The target is the MI domain of the pre-mRNA-splicing factor cwc22 from Aspergillus fumigatus.

Target sequence: NLRRTIYLTIMSSIDFEECCHKLMKISLPPGLEPELPSMIIECCSQERTYSKFYGLIGERFAKINRLWSDLFEAAFAKYYDTIHRYETNRLRNIARFFGHMLSTDAIGWHVMSVIHL

Starting nanobody, numbered sequentially along the chain: EVQVVESGGGLVQPGGSLRLSCAASGFPSSLRIDGIAWYRQAPGNQHERVAIILRSGSTSYRDSVKGRFTISRDNAKNTGYLQMNSLKSEDTAVYYCATTLVPKDDFTGMKFYWGQGTQVTVSS

Modelled complex:
Amino acid sequence: NLRRTIYLTIMSSIDFEECCHKLMKISLPPGLEPELPSMIIECCSQERTYSKFYGLIGERFAKINRLWSDLFEAAFAKYYDTIHRYETNRLRNIARFFGHMLSTDAIGWHVMSVIHL
Amino acid sequence: EVQVVESGGGLVQPGGSLRLSCAASGFPSSLRIDGIAWYRQAPGNQHERVAIILRSGSTSYRDSVKGRFTISRDNAKNTGYLQMNSLKSEDTAVYYCATTLVPKDDFTGMKFYWGQGTQVTVSS
């Protein structure tokens, strides 16, 4: 199961450089690329408190390939659309993750357009 | 309800040892513990993963504790352990156990459960 492989890779890595290296070697079937950003954010959201480990992983992927930056931008819109479904701690972690992505220019500020009106 | 309970913290002198335990309970047999991790946080510091042991037995450690800390698990008791040897003042922190529970035949429902924390103080 792809999600399990991504989870195990994230949890068996102590620093983000090791994690990124391992994640880049995972064979992603066509059409399942969104599973990688999804699992990174999911694991991040479930941490007791936000860890820069996750933001650094997201930043690395988004900066090496437009595919990843596009998928993280799509994830931003999806999480904003479902913001009401998350516990406060998960929301805080997700917000800190995307804050890192925006502040490092890993994703474009145009994603903020979903926050209109 | 799923419960994760840490124990074994305390006050110890530099060079001493402590053994932390993490017991998970209150979940149906349709779920299993996939990973057990120890995290720590000292005042003013970031929350950090110290060690993790996966169901396969695979382990990973933060560089600052390699060779001093050993993580293990007893699957029959749904319990993880962190043996901490050669303790240093910089190991002082609240230690938290995290357990990942997953359905046996479906990873989609994976969820992290956190204990309350146990204080470890290394002081002369």

All structures and binding outcomes here are computed predictions, not measurements.

## Round 1: Position 111

The binder's Lys111, in CDR3, only grazes target Gln46. Would changing Lys111 to Arg impair predicted recognition?

No, predicted recognition stays steady, and the starting design remains the parent sequence, the best so far. Arg111 forms a salt bridge with target Glu42 but sits near target Arg90, so attraction and repulsion may cancel.

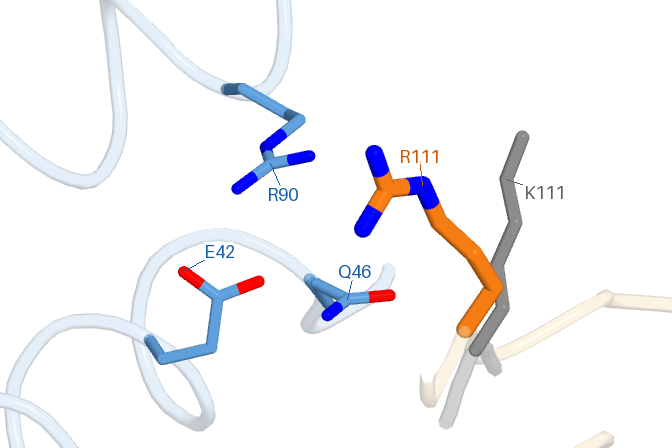
Lys111 to Arg, with the old side chain gray, the new one orange, and target Glu42, Gln46 and Arg90 blue. Here and below, any dashes link polar atoms that lie close in one sampled model; the text follows the consensus of the predictions, so the two can differ.

## Round 2: Position 110

Met110, also in CDR3, brushes target Met39, Glu42, Cys43 and Gln46. Does Met110 to Asn confer improved recognition in the model?

No, modelled recognition is unaffected, and the parent sequence stays. Asn110 rests against target Tyr7, and its backbone hydrogen-bonds to Gln46. The binder's Leu54 and Phe112 lose some packing, which may offset the gains.

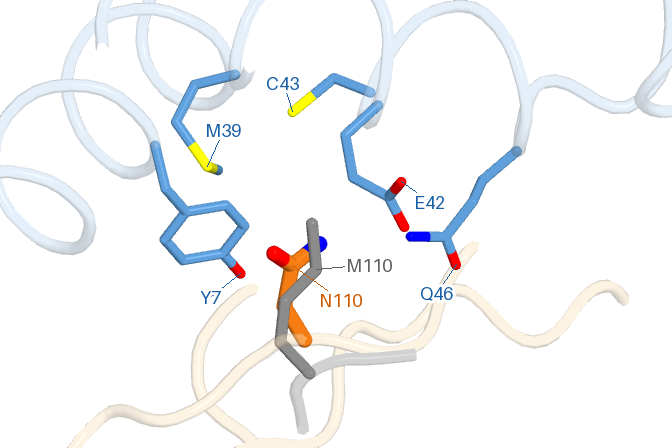
Met110 to Asn beside target Tyr7, Met39, Glu42, Cys43 and Gln46.

## Round 3: Position 110

Is it true that changing the same loosely seated Met110 to Phe would leave predicted binding unaffected?

No, predicted binding rises slightly, and this variant becomes the parent sequence. Phe110 lies against target Tyr7, Met39, Glu42, Cys43 and Gln46, with a backbone hydrogen bond to Gln46. Asparagine makes that bond too, so the small gain probably reflects the ring's broader coverage of these helices.

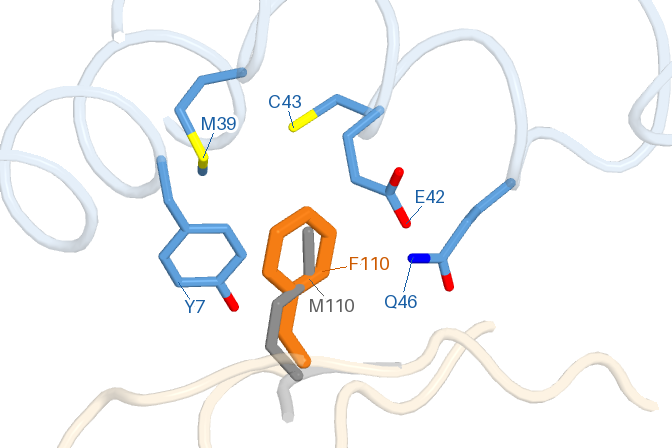
Met110 to Phe beside target Tyr7, Met39, Glu42, Cys43 and Gln46.

## Round 4: Positions 106 and 110

In CDR3, Asp106 has no lasting target contact, while Phe110 covers the patch around target Met39. Would Asp106 to Asn with Phe110 to Thr impair predicted recognition?

Yes, predicted recognition is impaired, and neither is kept. Thr110 retains target Tyr7 and the backbone bond to Gln46 but loses Met39, Glu42 and Cys43. Its short side chain is the likely cause, though Asn106 could contribute.

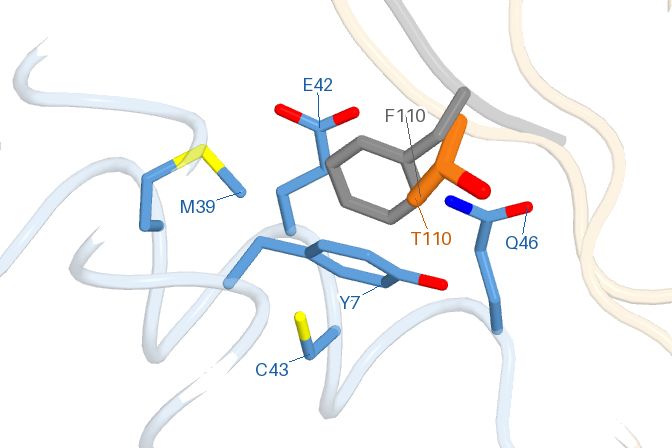
Phe110 to Thr near target Tyr7, Met39, Glu42, Cys43 and Gln46.

## Round 5: Positions 60 and 110

Ser60, in CDR2, hydrogen-bonds to the backbone of target Ser12, and Phe110 sits on its helical patch. Do Ser60 to Asn and Phe110 to Tyr improve modelled recognition?

No, modelled recognition probably worsens, so the parent sequence stands. Asn60 preserves the hydrogen bond, but Tyr110 loses target Cys43 and the backbone bond to Gln46. The added hydroxyl may shift the ring, although neither substitution is tested alone.

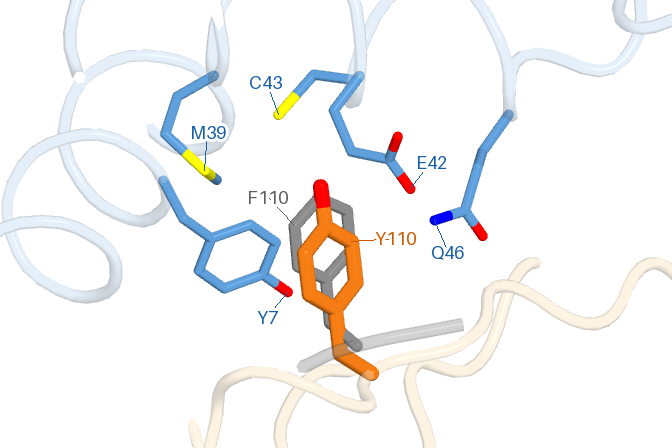
Phe110 to Tyr near target Tyr7, Met39, Glu42, Cys43 and Gln46.

## Round 6: Positions 34 and 107

Asp34, in CDR1, forms a salt bridge with target Arg4 and a hydrogen bond to Tyr7. Phe107, in CDR3, leans on target Arg3, Arg4 and Tyr7, and its backbone bonds to Asn1. Would Asp34 to Trp with Phe107 to Met leave predicted binding unaffected?

No, predicted binding drops sharply, and both are discarded. Trp34 meets target Arg4, Tyr7 and Leu8 but makes neither polar interaction, while Met107 keeps only Arg4 and Tyr7. Replacing the charge partner of Arg4 with a bulky ring is a plausible cause, but the two effects cannot be separated.

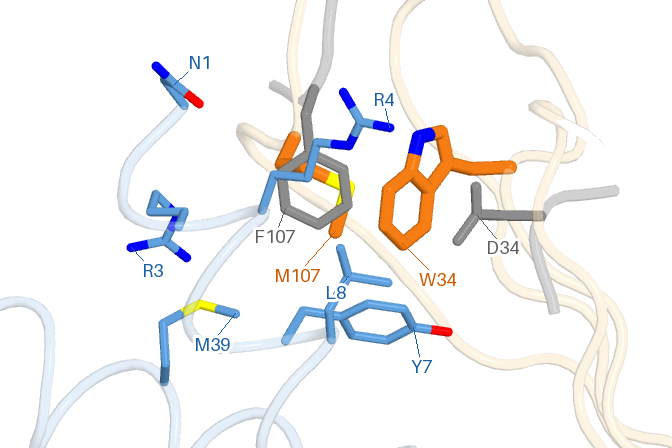
Asp34 to Trp and Phe107 to Met with target Asn1, Arg3, Arg4, Tyr7 and Leu8.

## Round 7: Positions 34 and 108

Asp34 engages target Arg4 and Tyr7, whereas Thr108, in CDR3, has no regular partner. Would Asp34 to Glu with Thr108 to Ser impair predicted recognition?

No, predicted recognition improves, and both enter the parent sequence. Glu34 keeps the salt bridge to target Arg4 and lies against Tyr7, while Ser108 skims Arg3. The longer acid may add packing while preserving the charge pair, but neither substitution can take the credit alone.

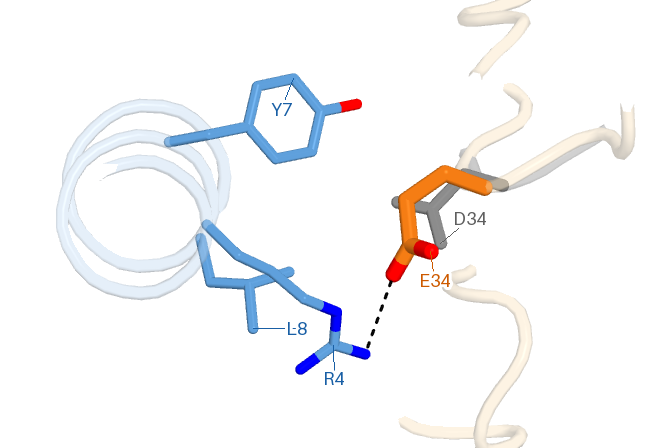
Asp34 to Glu with target Arg4, Tyr7 and Leu8.

## Round 8: Positions 60 and 111

Ser60 touches target Ser12 and bonds to its backbone, and Lys111 just reaches target Gln46. Do Ser60 to Lys and Lys111 to Arg confer better predicted recognition?

No, predicted recognition is unaffected, and neither is adopted. Lys60 trades the hydrogen bond for contact with target Ile14 and a salt bridge to Glu18. Arg111 pairs with target Glu87 but lies near Arg90. Such salt bridges may barely repay the cost of taking charges out of water.

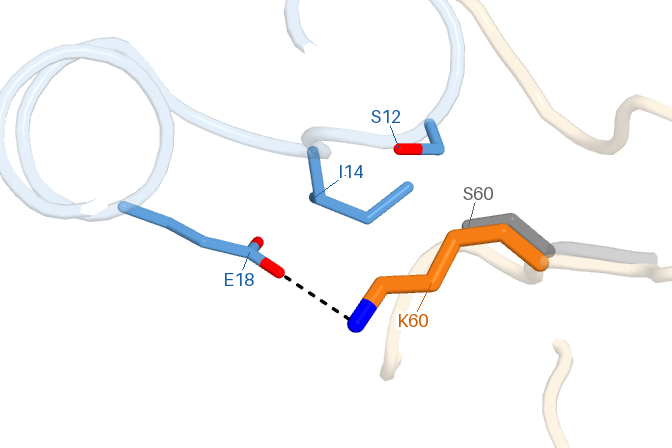
Ser60 to Lys beside target Ser12, Ile14 and Glu18.

## Round 9: Positions 107 and 112

Phe107 rests on target Arg3, Arg4 and Tyr7. Phe112, also in CDR3, contacts target Tyr7, Met11, Cys43 and Gln46. Is it true that Phe107 to Glu with Phe112 to Tyr would leave predicted binding unaffected?

Yes, predicted binding is essentially unchanged, and the parent sequence stays. Glu107 makes a salt bridge with target Arg4 and a backbone hydrogen bond to Tyr7, while Tyr112 holds only Gln46. The new charge pair may compensate for lost packing.

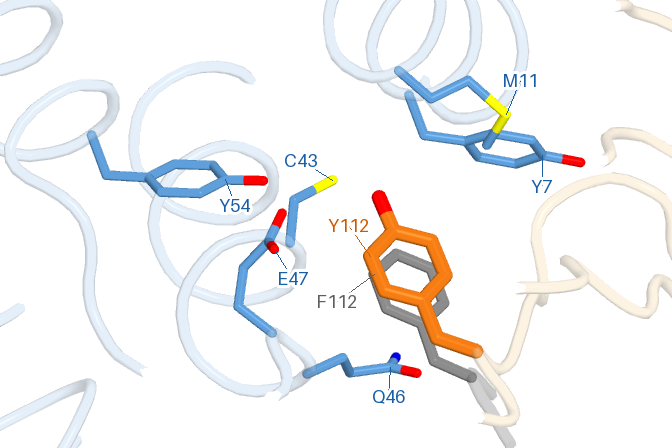
Phe112 to Tyr with target Tyr7, Met11, Cys43 and Gln46.

## Round 10: Positions 111 and 112

Lys111 grazes target Gln46, while Phe112 sits among target Tyr7, Met11, Cys43 and Gln46. Would Lys111 to His with Phe112 to Trp impair modelled recognition?

Yes, modelled recognition suffers, and the pair is dropped. His111 hydrogen-bonds to target Gln46, and Trp112 gains Glu47 but loses Tyr7. The binder's Gln41 also loses its bond to target Arg48. Together, the substitutions may seat this stretch of CDR3 less well.

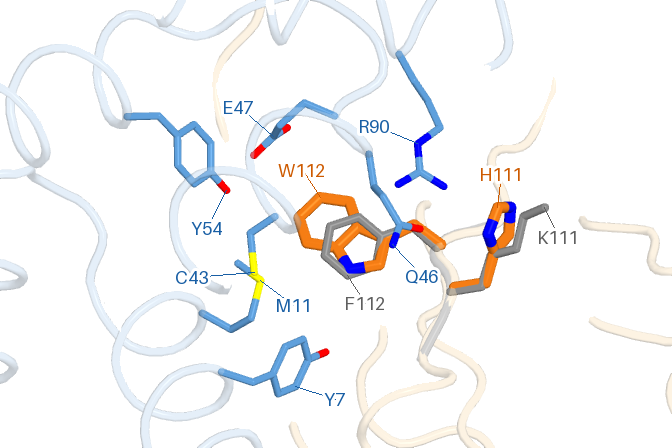
Lys111 to His and Phe112 to Trp with target Tyr7, Met11, Cys43, Gln46 and Glu47.

## Round 11: Positions 108 and 110

Ser108 skims target Arg3, and Phe110 now covers target Met39, Glu42 and Cys43. Do Ser108 to Ala and Phe110 to Glu improve predicted recognition?

No, predicted recognition worsens, and the parent sequence is retained. Ala108 settles against target Arg3, while Glu110 leaves the patch to pair with Arg3 and Arg4. The binder's Glu34 loses its own bridge to target Arg4, suggesting that the acids compete while useful packing is given up.

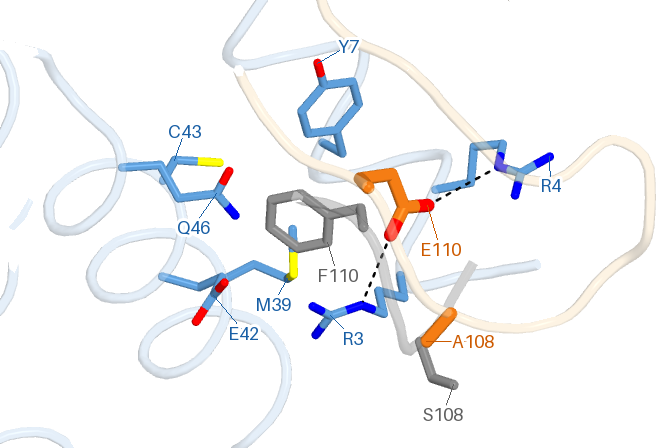
Ser108 to Ala and Phe110 to Glu with target Arg3, Arg4, Met39, Glu42 and Cys43.

## Round 12: Position 110

Phe110 lies on target Met39, Glu42 and Cys43. Would changing Phe110 to Met leave predicted binding unaffected?

Yes, predicted binding is about the same, and Phe110 stays. Met110 contacts target Tyr7 and Met39 and keeps the backbone bond to Gln46. The ring's edge in round 3 is only slight, and in this background a flexible hydrophobic chain seems to serve as well.

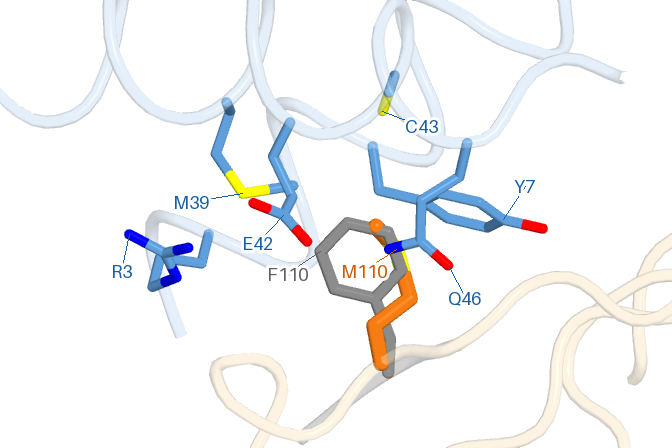
Phe110 to Met near target Tyr7, Met39, Glu42, Cys43 and Gln46.

## Round 13: Positions 32 and 100

Arg32, in CDR1, is near the like charge of target Arg4. Thr100, in CDR3, touches target Tyr7 and hydrogen-bonds to it. Would Arg32 to Gln with Thr100 to Val impair predicted recognition?

Yes, predicted recognition is severely impaired, and neither is kept. Gln32 hardly reaches target Arg4, and Val100 touches Tyr7 without the hydrogen bond. The binder's Phe112 also loses target Tyr7 and Cys43. Valine resembles threonine in shape but lacks its hydroxyl, making that group the main suspect, though Gln32 may share the blame.

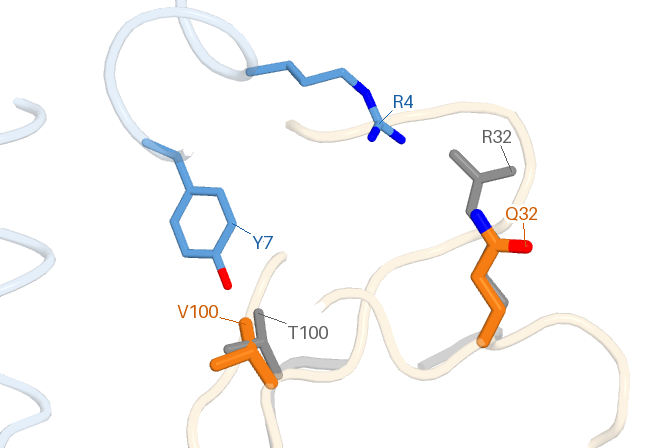
Arg32 to Gln and Thr100 to Val with target Arg4 and Tyr7.

## Round 14: Positions 54 and 56

In CDR2, Leu54 touches target Leu8, and Ser56 makes no persistent contact. Do Leu54 to Phe and Ser56 to Asp confer improved recognition in the model?

Yes, modelled recognition improves, and both join the parent sequence. Phe54 spreads across target Tyr7, Leu8, Met11 and Ser12, while Asp56 finds no steady partner. Wider coverage of this largely hydrophobic helix face is the likely reason, although an effect of the added charge is not excluded.

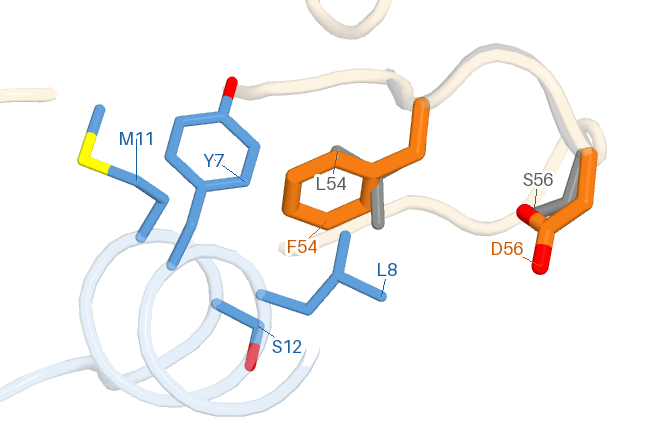
Leu54 to Phe and Ser56 to Asp with target Tyr7, Leu8, Met11 and Ser12.

## Round 15: Positions 52 and 112

Ile52, in CDR2, rests on target Met11, and Phe112 contacts target Tyr7, Met11, Cys43 and Gln46. Is it true that Ile52 to Val with Phe112 to Trp would leave predicted binding unaffected?

Yes, predicted binding is essentially unaffected, so the parent sequence stands. Val52 still reaches target Met11, and Trp112 keeps the old contacts while adding Glu47. Unlike in round 10, it retains target Tyr7, which may be why the larger ring is tolerated here.

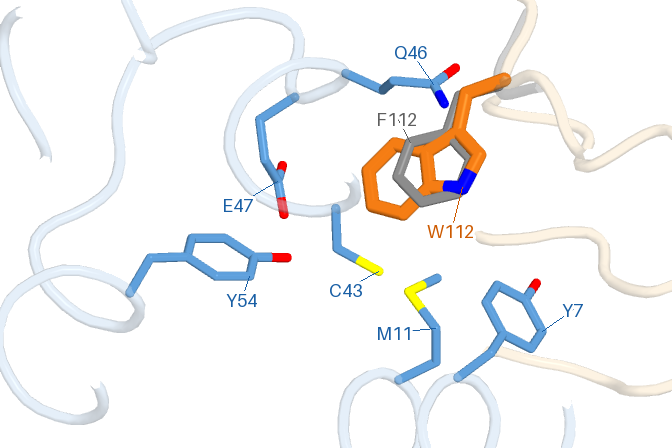
Phe112 to Trp with target Tyr7, Met11, Cys43, Gln46 and Glu47.

## Round 16: Positions 60 and 111

Ser60 still bonds to the backbone of target Ser12, and Lys111 brushes target Gln46. In this parent sequence, would Ser60 to Lys with Lys111 to Arg impair predicted recognition?

No, predicted recognition holds steady, and neither is carried forward. Lys60 again exchanges its hydrogen bond for a salt bridge with target Glu18. Arg111 hydrogen-bonds to target Gln46 but is close to Arg90, so gains and costs appear to balance.

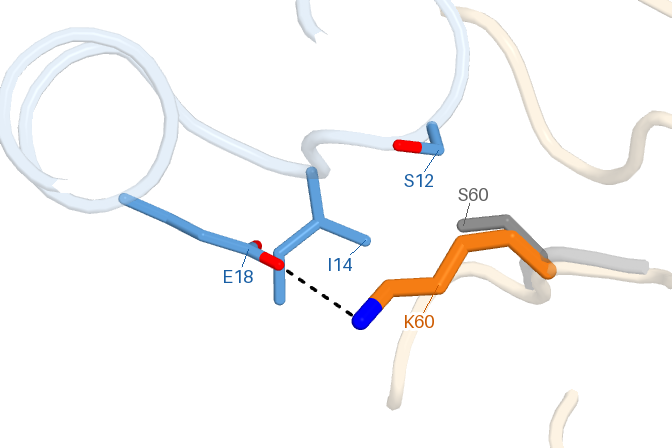
Ser60 to Lys near target Ser12, Ile14 and Glu18.

## Round 17: Position 34

Glu34 pairs with target Arg4 and lies against Tyr7. Does Glu34 to Asp improve predicted recognition?

No, predicted recognition is unaffected, and Glu34 stays. Asp34 keeps the salt bridge to target Arg4 without the packing against Tyr7. Charge therefore seems to matter more than length, a reason not to assign the gain in round 7 to glutamate alone.

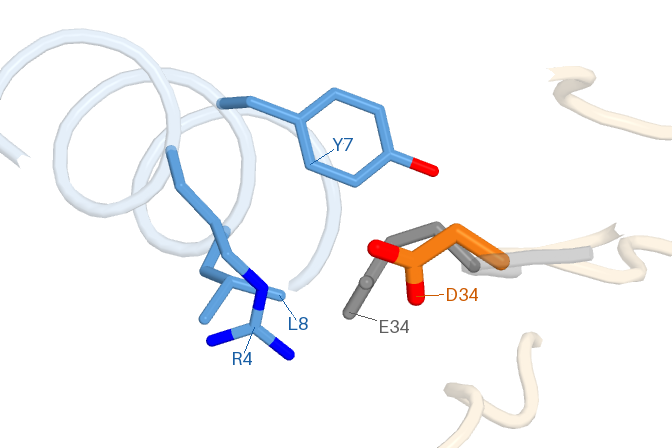
Glu34 to Asp with target Arg4, Tyr7 and Leu8.

## What the predictions favor

The best design carries Asp34 to Glu, Leu54 to Phe, Ser56 to Asp, Thr108 to Ser and Met110 to Phe. Its predicted binding is far better than that of the starting design, and its interface is modelled with confidence.

Final sequence: EVQVVESGGGLVQPGGSLRLSCAASGFPSSLRIEGIAWYRQAPGNQHERVAIIFRDGSTSYRDSVKGRFTISRDNAKNTGYLQMNSLKSEDTAVYYCATTLVPKDDFSGFKFYWGQGTQVTVSS

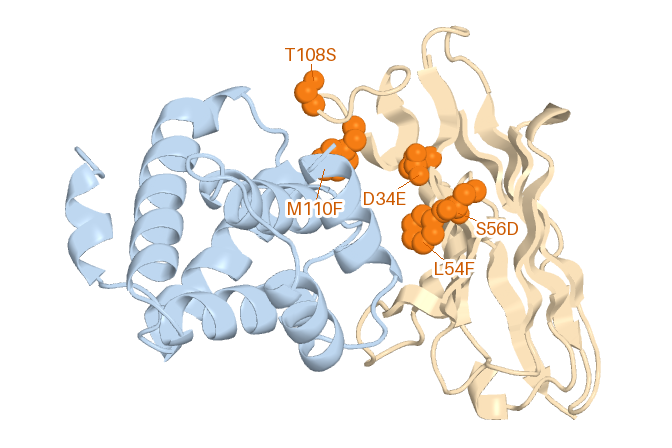
The whole final complex, with the target pale blue, the binder pale orange and side chains that differ from the start as orange spheres.

Along the target helix bearing Arg4, Tyr7 and Met11, the predictions favor a binder with either acid at 34, a threonine at 100 that can hydrogen-bond to Tyr7, phenylalanine at 54 and a branched hydrophobic residue at 52. Against the target surface around Met39, Cys43 and Gln46, they favor phenylalanine or methionine at binder position 110 and an aromatic ring at 112. Position 107 can meet target Arg4 with a ring or, alongside Tyr112, an acid. Most of these preferences are inferred from paired substitutions.

The binder's framework also carries part of the modelled interface, though it is never varied. Tyr39, Gln41, His47, Tyr96 and Trp114 hold the target's Glu47 and Arg48 loop, and binder Arg49 bonds to the target backbone around Met11.

New salt bridges from binder positions 60 and 111 bring no predicted gain. The predictions disfavor variants that trade Phe110 for threonine or glutamate and, most strongly, those that give up the acid at 34 or the hydroxyl at 100.